# Nanobody contacts on a TonB family protein

An arginine on a strand of the target, a TonB family protein from Hydrogenophaga, sat at the centre of the site. The starting nanobody laid its CDR3 loop along that strand, while CDR2 covered a neighbouring hydrophobic patch. All structures and effects on binding described here were computed, and none was measured in a laboratory.

Target sequence: MKAITVVAPDYPKWISKVHSGSVLIRFTINPLGLVTGVTPRPDDNPELVRLMTEALETWRFEPPLRDGKPTSVRMNLPFRFAVQ

Starting binder, the first lead: QVQLQESGGGLVQAGGSLRLSCAASGGTSSIGDMAWFRQAPGKAREFAAGISLLFKTTDYEDSVKGRFTISRDNAKNTMYLQMNSLKPEDTAVYYCAAALLIQIGGRYRPENMDYWGKGTQVTVSS

Co-folded model of the target and the binder:
């Protein structure tokens, strides 16, 4: 599985002074290489989840393959938003 | 769990080159960012160069831009720092560092790195 477009969320300094911390987000890379099924933990900071989700929805991957055929891959990634 | 081992340091004349290596072992599949920091005598440990494995970006401290190149060989789990046109002010202990989490903001701050190597000395003479 290789990334084609992966861009960090827009996290301005003024937001970082009020909202920081880690979020754990599950998402699926579908057979077209698109991100679907973005699922945060219920207790994670909702503003950080919003920022990360907006970025994730723009991400693009090479279609993941299983035995040479396009498939879906489930991801569960921690993202750390640190004060800037 | 993750262990980082630097190599390639040494004594070199100004204008010369060195290539530092940082071999990573252990639970390396979770590493998101890797970086080189350096600490000159009597100074704070400072960011020199970094690489984001997910975002496929590199960053450099201004004083090393154009002279240093960070790269990674994923098959060997090894990060490199090619240092060209070395100056006496580049003299420092160079540390390899890695972060487990994918960093948004505050990337490459020492307090945000999860693992550190022991460091390798680079000495640049006149």
């Amino acid at each position: 599985m290789k990334a084609i477009t992966v861009v960090a969320p827009d996290y301005p300094k003024w937001i970082s002074k009020v909202h920081s911390g880690s979020v754990l987000i599950r998402f699926t890379i579908n057979p077209l290489g698109l991100v679907t099924g973005v699922t945060p933990r219920p207790d994670d900071n909702p503003e950080l989840v919003r920022l990360m989700t907006e970025a994730l929805e723009t991400w693009r991957f090479e279609p993941p393959l299983r035995d040479g055929k396009p498939t879906s891959v489930r991801m569960n990634l921690p993202f750390r938003f640190a004060v800037q | 769990q993750v262990q980082l081992q630097e190599s390639g340091g040494g004594l070199v004349q100004a204008g010369g080159s060195l290539r530092l290596s940082c071999a990573a072992s252990g639970g390396t599949s979770s590493i998101g960012d890797m970086a080189w920091f350096r600490q000159a005598p009597g100074k704070a440990r400072e960011f020199a160069a970094g690489i984001s494995l997910l975002f496929k970006t590199t960053d450099y401290e201004d004083s090393v831009k154009g002279r240093f190149t960070i790269s990674r060989d994923n098959a060997k789990n090894t990060m490199y720092l090619q240092m060209n046109s070395l100056k006496p002010e580049d003299t420092a202990v160079y540390y390899c560092a890695a972060a487990l989490l994918i960093q948004i903001g505050g990337r490459y701050r020492p307090e945000n790195m999860d693992y550190w190597g022991k460091g390798t000395q680079v000495t640049v003479s006149s």

## The CDR3 strand and the CDR2 patch

In round 1, predicted affinity fell sharply as a result of Ile104Thr. The isoleucine had nestled among target Pro9, Tyr11 and Phe81, with its backbone hydrogen-bonded to those of Arg80 and Ala82. The variant could not be placed reliably. Threonine is also branched, but was probably too small and polar for this pocket.

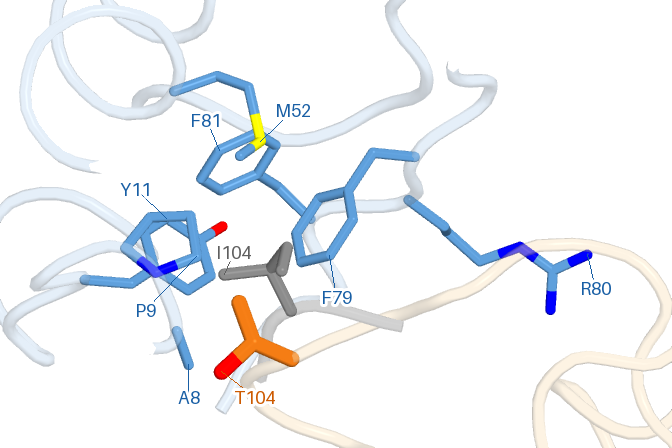
Ile104Thr near target Pro9, Tyr11 and Phe81, with the old side chain in gray, the new one in orange and target residues in blue. Here and below, any dashes link polar atoms that lie close in one sampled model; the discussion ignores those that don't recur across predictions.

Carrying Ala99Asp + Leu101Phe, the round 2 binder was expected to attach about as firmly as the starting design, which stayed the lead. Asp99 formed a salt bridge with target Arg80 where alanine had made no lasting contact, and Phe101 added target Ser22 to leucine's contacts with Pro78 and Arg80. Binder Lys56 also hydrogen-bonded to the backbone of target Ala3. The extra contacts brought no net gain.

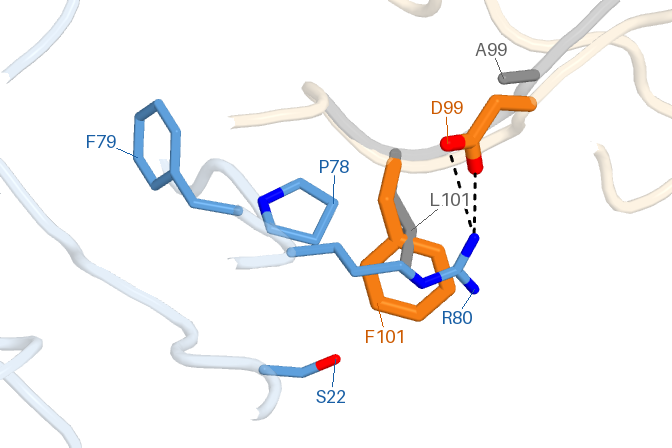
Ala99Asp + Leu101Phe beside target Ser22, Pro78, Phe79 and Arg80.

Round 3's mutant, Phe55Tyr + Gly105Arg + Gly106Ala, was classed by prediction as strongly affinity-reducing. Phe55 had covered target Val6, Val7 and Ala8, and both glycines had skimmed the target's C-terminal end. No dependable pose emerged, and the loss could not be assigned to any one change.

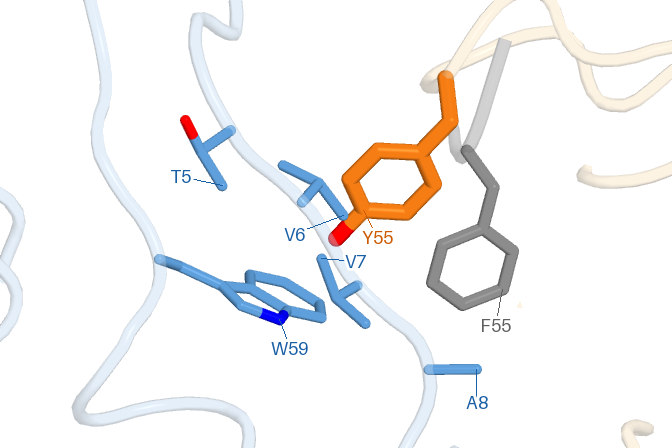
Phe55Tyr, overlaid on the earlier design's pose, near target Val6, Val7, Ala8 and Trp59.

## Around target Pro78 and Arg80

The Leu101Tyr variant of round 4 was a keeper, modelled to bind better, and became the current lead. The ring retained leucine's contacts with target Pro78 and Arg80 and extended to Ser22 and Phe79, which binder Ile104 now also touched. A broad aromatic face likely covered this stretch of strand more fully.

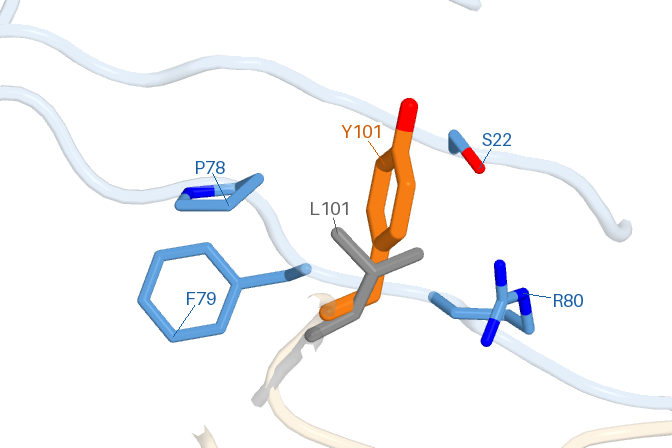
Leu101Tyr with target Ser22, Pro78, Phe79 and Arg80.

In round 5, computed affinity decreased as a result of Ala99Asp. Aspartate again bridged to target Arg80 from a previously idle position, so the contacts did not explain the loss. The cost of stripping water from the charges may have outweighed their attraction in this setting.

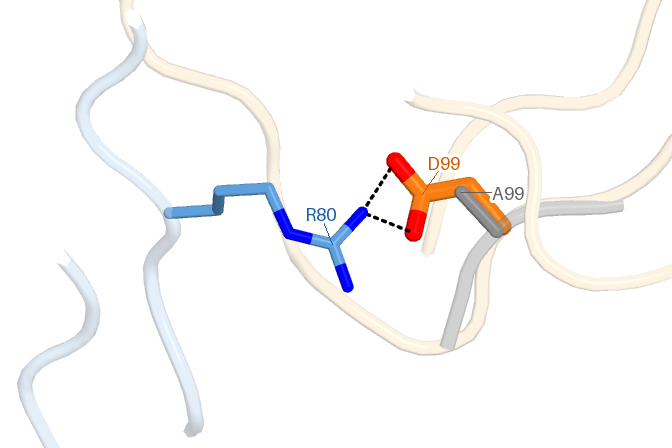
Ala99Asp next to target Arg80.

## CDR2 at target Val6 and Trp59

With Phe55Tyr, the round 6 binder was predicted to attach far less firmly. In the current lead, Phe55 lay against target Val6, Val7, Ala8 and Trp59. Tyrosine kept only Val6 and Ala8, although binder Ile104 picked up target Met52. The added hydroxyl seemed poorly suited to this nonpolar patch.

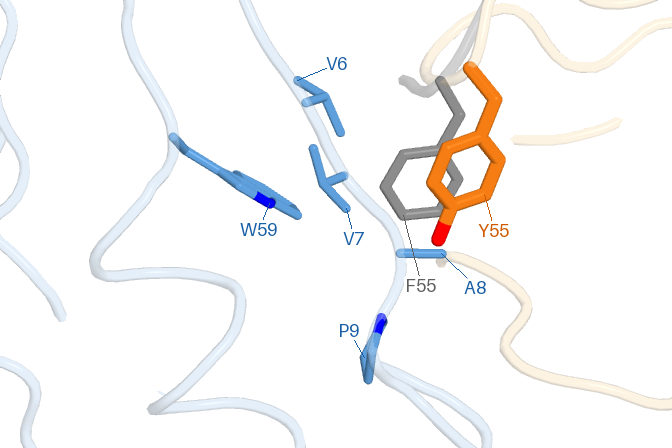
Phe55Tyr beside target Val6, Val7, Ala8 and Trp59.

Prediction put round 7's Phe55Trp + Gly106Ser in the affinity-reducing class. Tryptophan touched the same target residues as phenylalanine, and serine turned a glancing contact into a hydrogen bond with the backbone of target Val83. The contacts left the decline unexplained; either the bulkier ring or the loss of glycine's flexibility could have contributed.

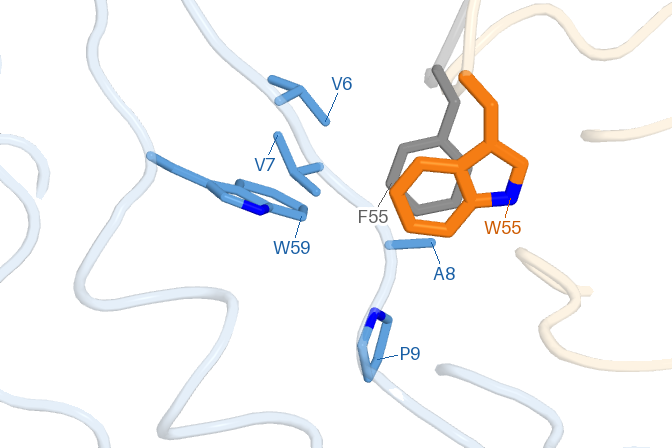
Phe55Trp beside target Val6, Val7, Ala8 and Trp59.

## CDR3 at the target's C-terminal end

Round 8's Gln103Asn + Gly105Tyr + Asp114Met variant was dropped, with much worse modelled binding. The shorter Asn103 only grazed target Arg80, on which glutamine had rested, and Met114 gave up aspartate's salt bridge to it. Tyr105 pressed against target Tyr11 and Gln84, which glycine had merely brushed. Binder Tyr101 lost target Phe79, and binder Ile104 lost its backbone hydrogen bond to target Ala82.

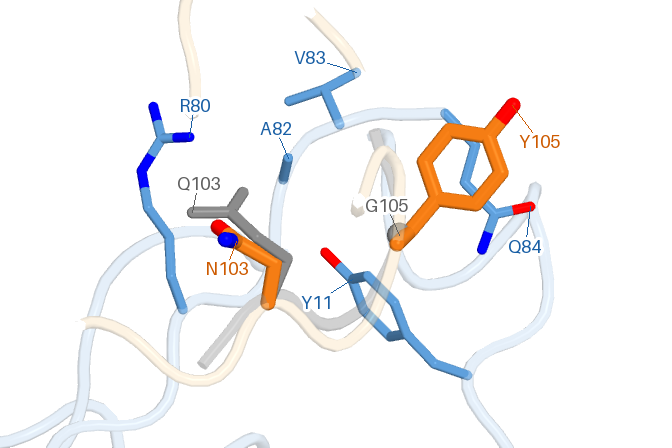
Gln103Asn + Gly105Tyr among target Tyr11, Arg80, Ala82 and Gln84.

As a result of Gly105Tyr alone, predicted affinity dropped steeply in round 9. The ring met target Tyr11, Val83 and Gln84, and binder Ile104 gained contact with target Arg80. However, its backbone bond to Ala82 broke again, and binder Phe55 left target Trp59. This change could thus cause a large loss without its round 8 companions.

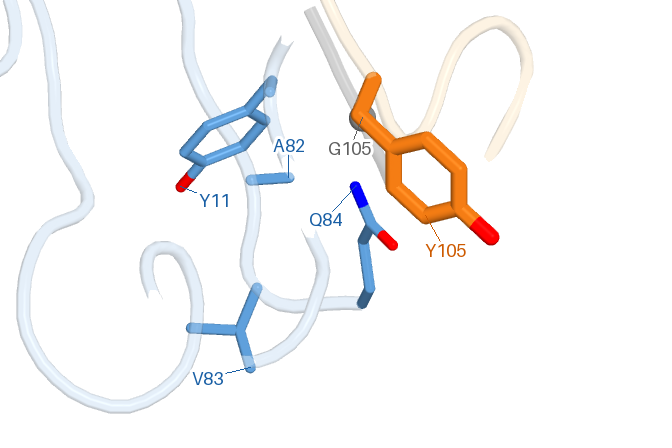
Gly105Tyr near target Tyr11, Ala82, Val83 and Gln84.

Carrying Leu100Gly + Ile104Pro, the round 10 binder was expected to hold on much more weakly. It had no trustworthy pose. Leu100 had only brushed target Pro78, whereas Ile104 had filled the pocket and paired with the target strand. Proline lacks the backbone NH used in such pairing, making it the likelier cause, though the changes were not separated.

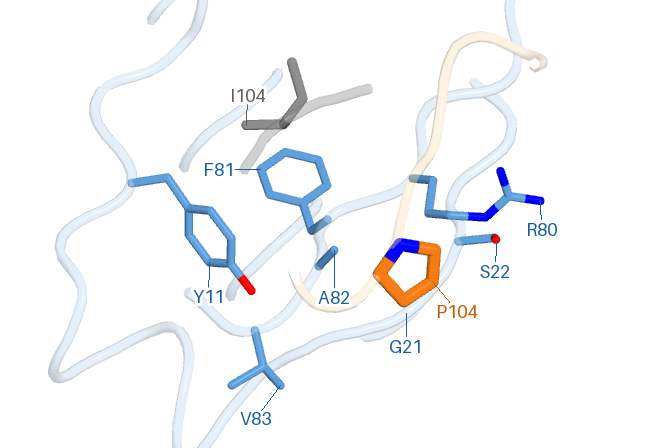
Ile104Pro, overlaid on the earlier design's pose, near target Tyr11, Arg80, Phe81 and Ala82.

The round 11 mutant, Gly105Ile, was computed to be strongly affinity-reducing. Isoleucine made closer contact than glycine with target Tyr11, Ala82 and Gln84, and binder Ile104 again gained target Arg80 while losing its bond to Ala82. Binder Phe55 and Tyr101 lost target Val7 and Phe79, respectively. Bulk at position 105, whether aromatic or aliphatic, apparently pried open the end of the strand pairing.

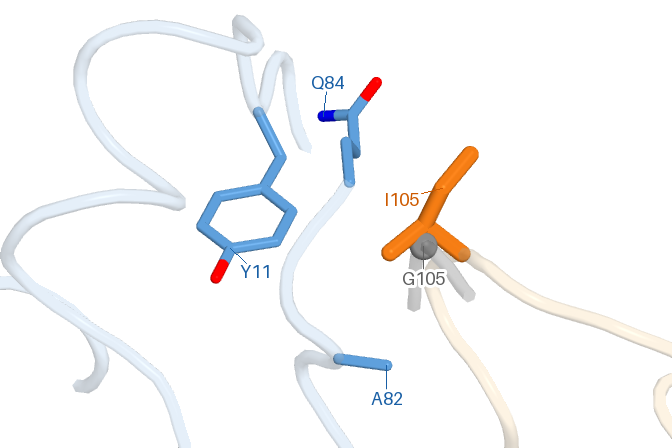
Gly105Ile near target Tyr11, Ala82 and Gln84.

## Along the target strand from Leu77 to Ala82

Round 12's Tyr101Asp variant was predicted to bind worse and was set aside. Aspartate stayed against target Pro78 and formed a salt bridge with Arg80, but no longer reached Ser22 or Phe79. The charge pair seemed a poor substitute for the ring's coverage.

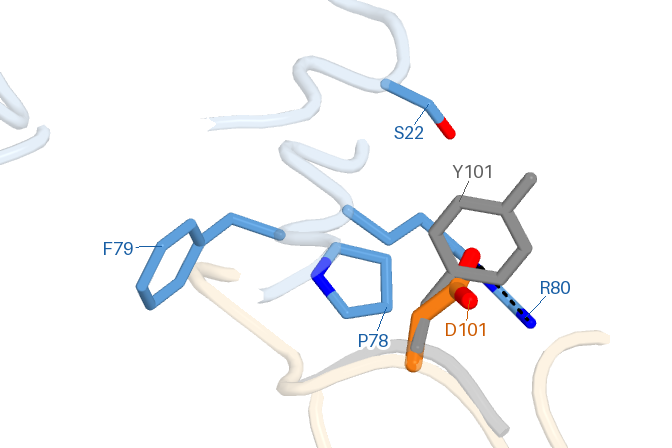
Tyr101Asp with target Ser22, Pro78, Phe79 and Arg80.

In round 13, Ile102Asp lowered the modelled affinity. Isoleucine had lain on target Leu77 and Phe79, with backbone hydrogen bonds to Pro78 and Arg80; aspartate kept only the Phe79 contact and the Arg80 bond. Binder Phe55 lost target Trp59, while binder Arg109 gained target Gln84. A charge on this oily surface probably loosened the pairing.

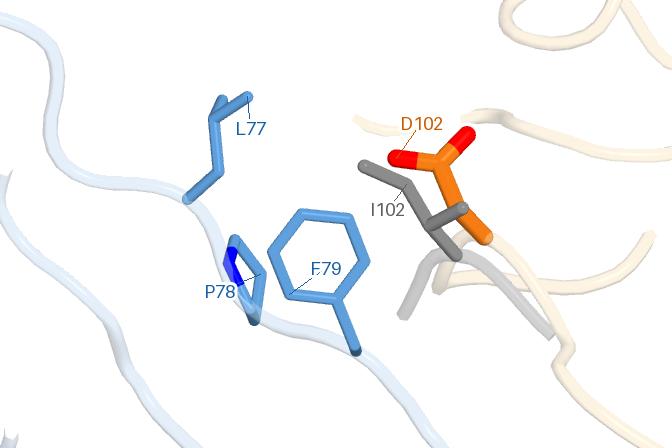
Ile102Asp beside target Leu77, Pro78 and Phe79.

With Tyr101Phe + Gln103Glu, the round 14 binder was expected to attach more firmly, and it became the current lead. Phe101 kept all of tyrosine's partners. Glu103 eased away from target Arg80, just skimming it and Ala82, and binder Leu54 gained target Phe79. These small shifts did not clearly explain the gain, and neither change could be credited alone.

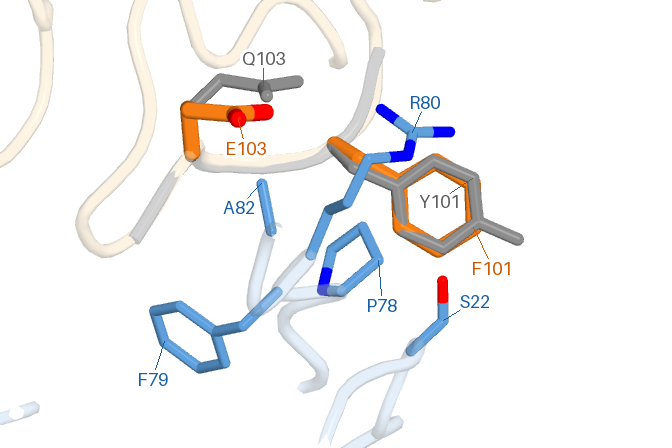
Tyr101Phe + Gln103Glu with target Ser22, Pro78, Phe79, Arg80 and Ala82.

Round 15's Phe101Leu + Ile104Val + Asn112Asp fell into the predicted affinity-reducing class. Leu101 gave up target Ser22 and Phe79. Val104 stayed in the pocket and touched target Arg80, but lost the backbone bond to Ala82. Asp112 added a salt bridge to asparagine's contact with target Arg80, and binder Phe55 reached target Phe79, evidently without making up the difference.

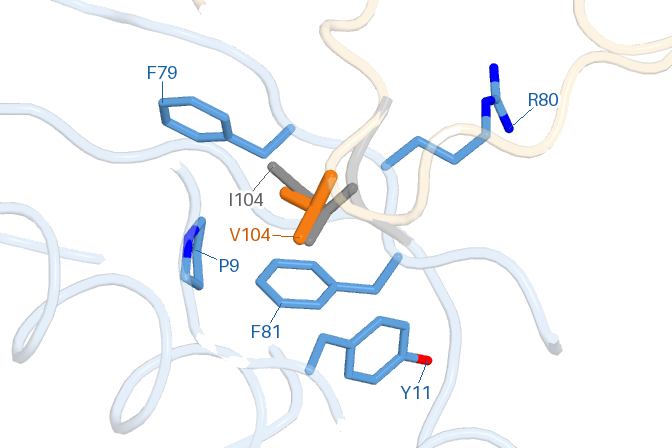
Ile104Val among target Pro9, Tyr11, Phe79, Arg80 and Phe81.

## The side chain of target Arg80

The Asn112Asp variant of round 16 was a drop, computed to bind worse. Aspartate leaned on target Arg80 as asparagine had, this time without a salt bridge, and binder Phe101 lost target Phe79. An acid placed near the arginine did not necessarily pair with it.

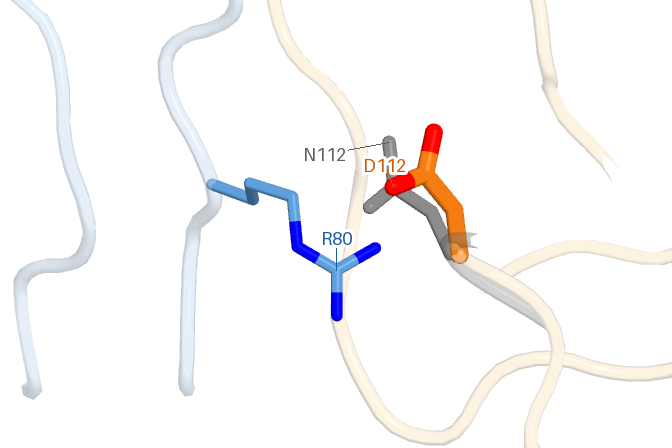
Asn112Asp next to target Arg80.

In round 17, predicted affinity increased as a result of Lys56Gly + Ala99Asp + Glu103Gln, and all three changes were kept. Asp99 bridged to target Arg80, which alanine had not engaged, and the restored Gln103 settled against target Ala82. Neither lysine nor glycine at binder position 56 made steady contact. This comparison alone could not apportion the gain.

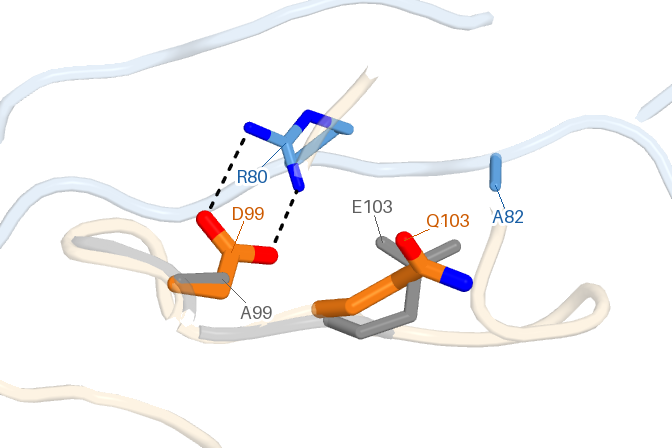
Ala99Asp + Glu103Gln with target Arg80 and Ala82.

## The whole interface

The round 17 design was the best overall: QVQLQESGGGLVQAGGSLRLSCAASGGTSSIGDMAWFRQAPGKAREFAAGISLLFGTTDYEDSVKGRFTISRDNAKNTMYLQMNSLKPEDTAVYYCAADLFIQIGGRYRPENMDYWGKGTQVTVSS

It differed from the start by Lys56Gly + Ala99Asp + Leu101Phe and was predicted to bind far better, with a confidently modelled interface. Only Lys56Gly separated it from the round 2 variant, which had roughly matched the start. That pointed indirectly to a benefit from Gly56, for reasons the contacts did not reveal.

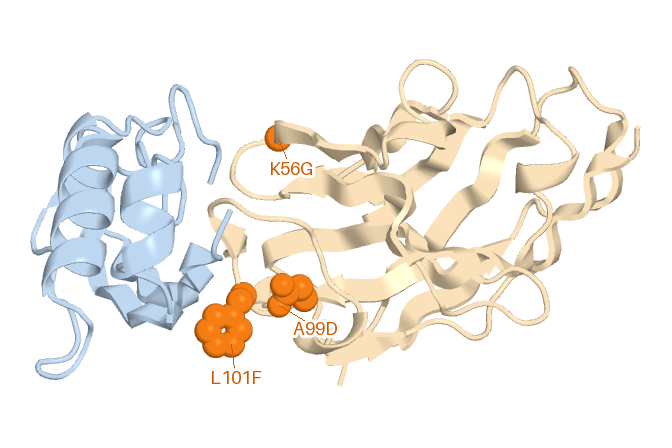
The final complex, with the target in pale blue, the binder in pale orange and side chains that differ from the start as orange spheres.

The predictions favored a CDR3 whose backbone paired with target Pro78, Arg80 and Ala82, supported by hydrophobic side chains: binder Ile102 over target Leu77 and Phe79, and binder Ile104 among target Pro9, Tyr11, Phe79 and Phe81. They also favored an aromatic ring at binder position 101, glycine at 105, and phenylalanine at 55, which shared the target's Val6 and Trp59 patch with binder Leu54.

They disfavored polar replacements at binder positions 102 and 104, tyrosine at 55, and bulk at 105. Salt bridges to target Arg80 were no dependable route to better predicted binding: aspartate introduced alone at 99, 101 or 112 lost ground, and Asp99 appeared in an improved design only alongside Gly56 and Phe101.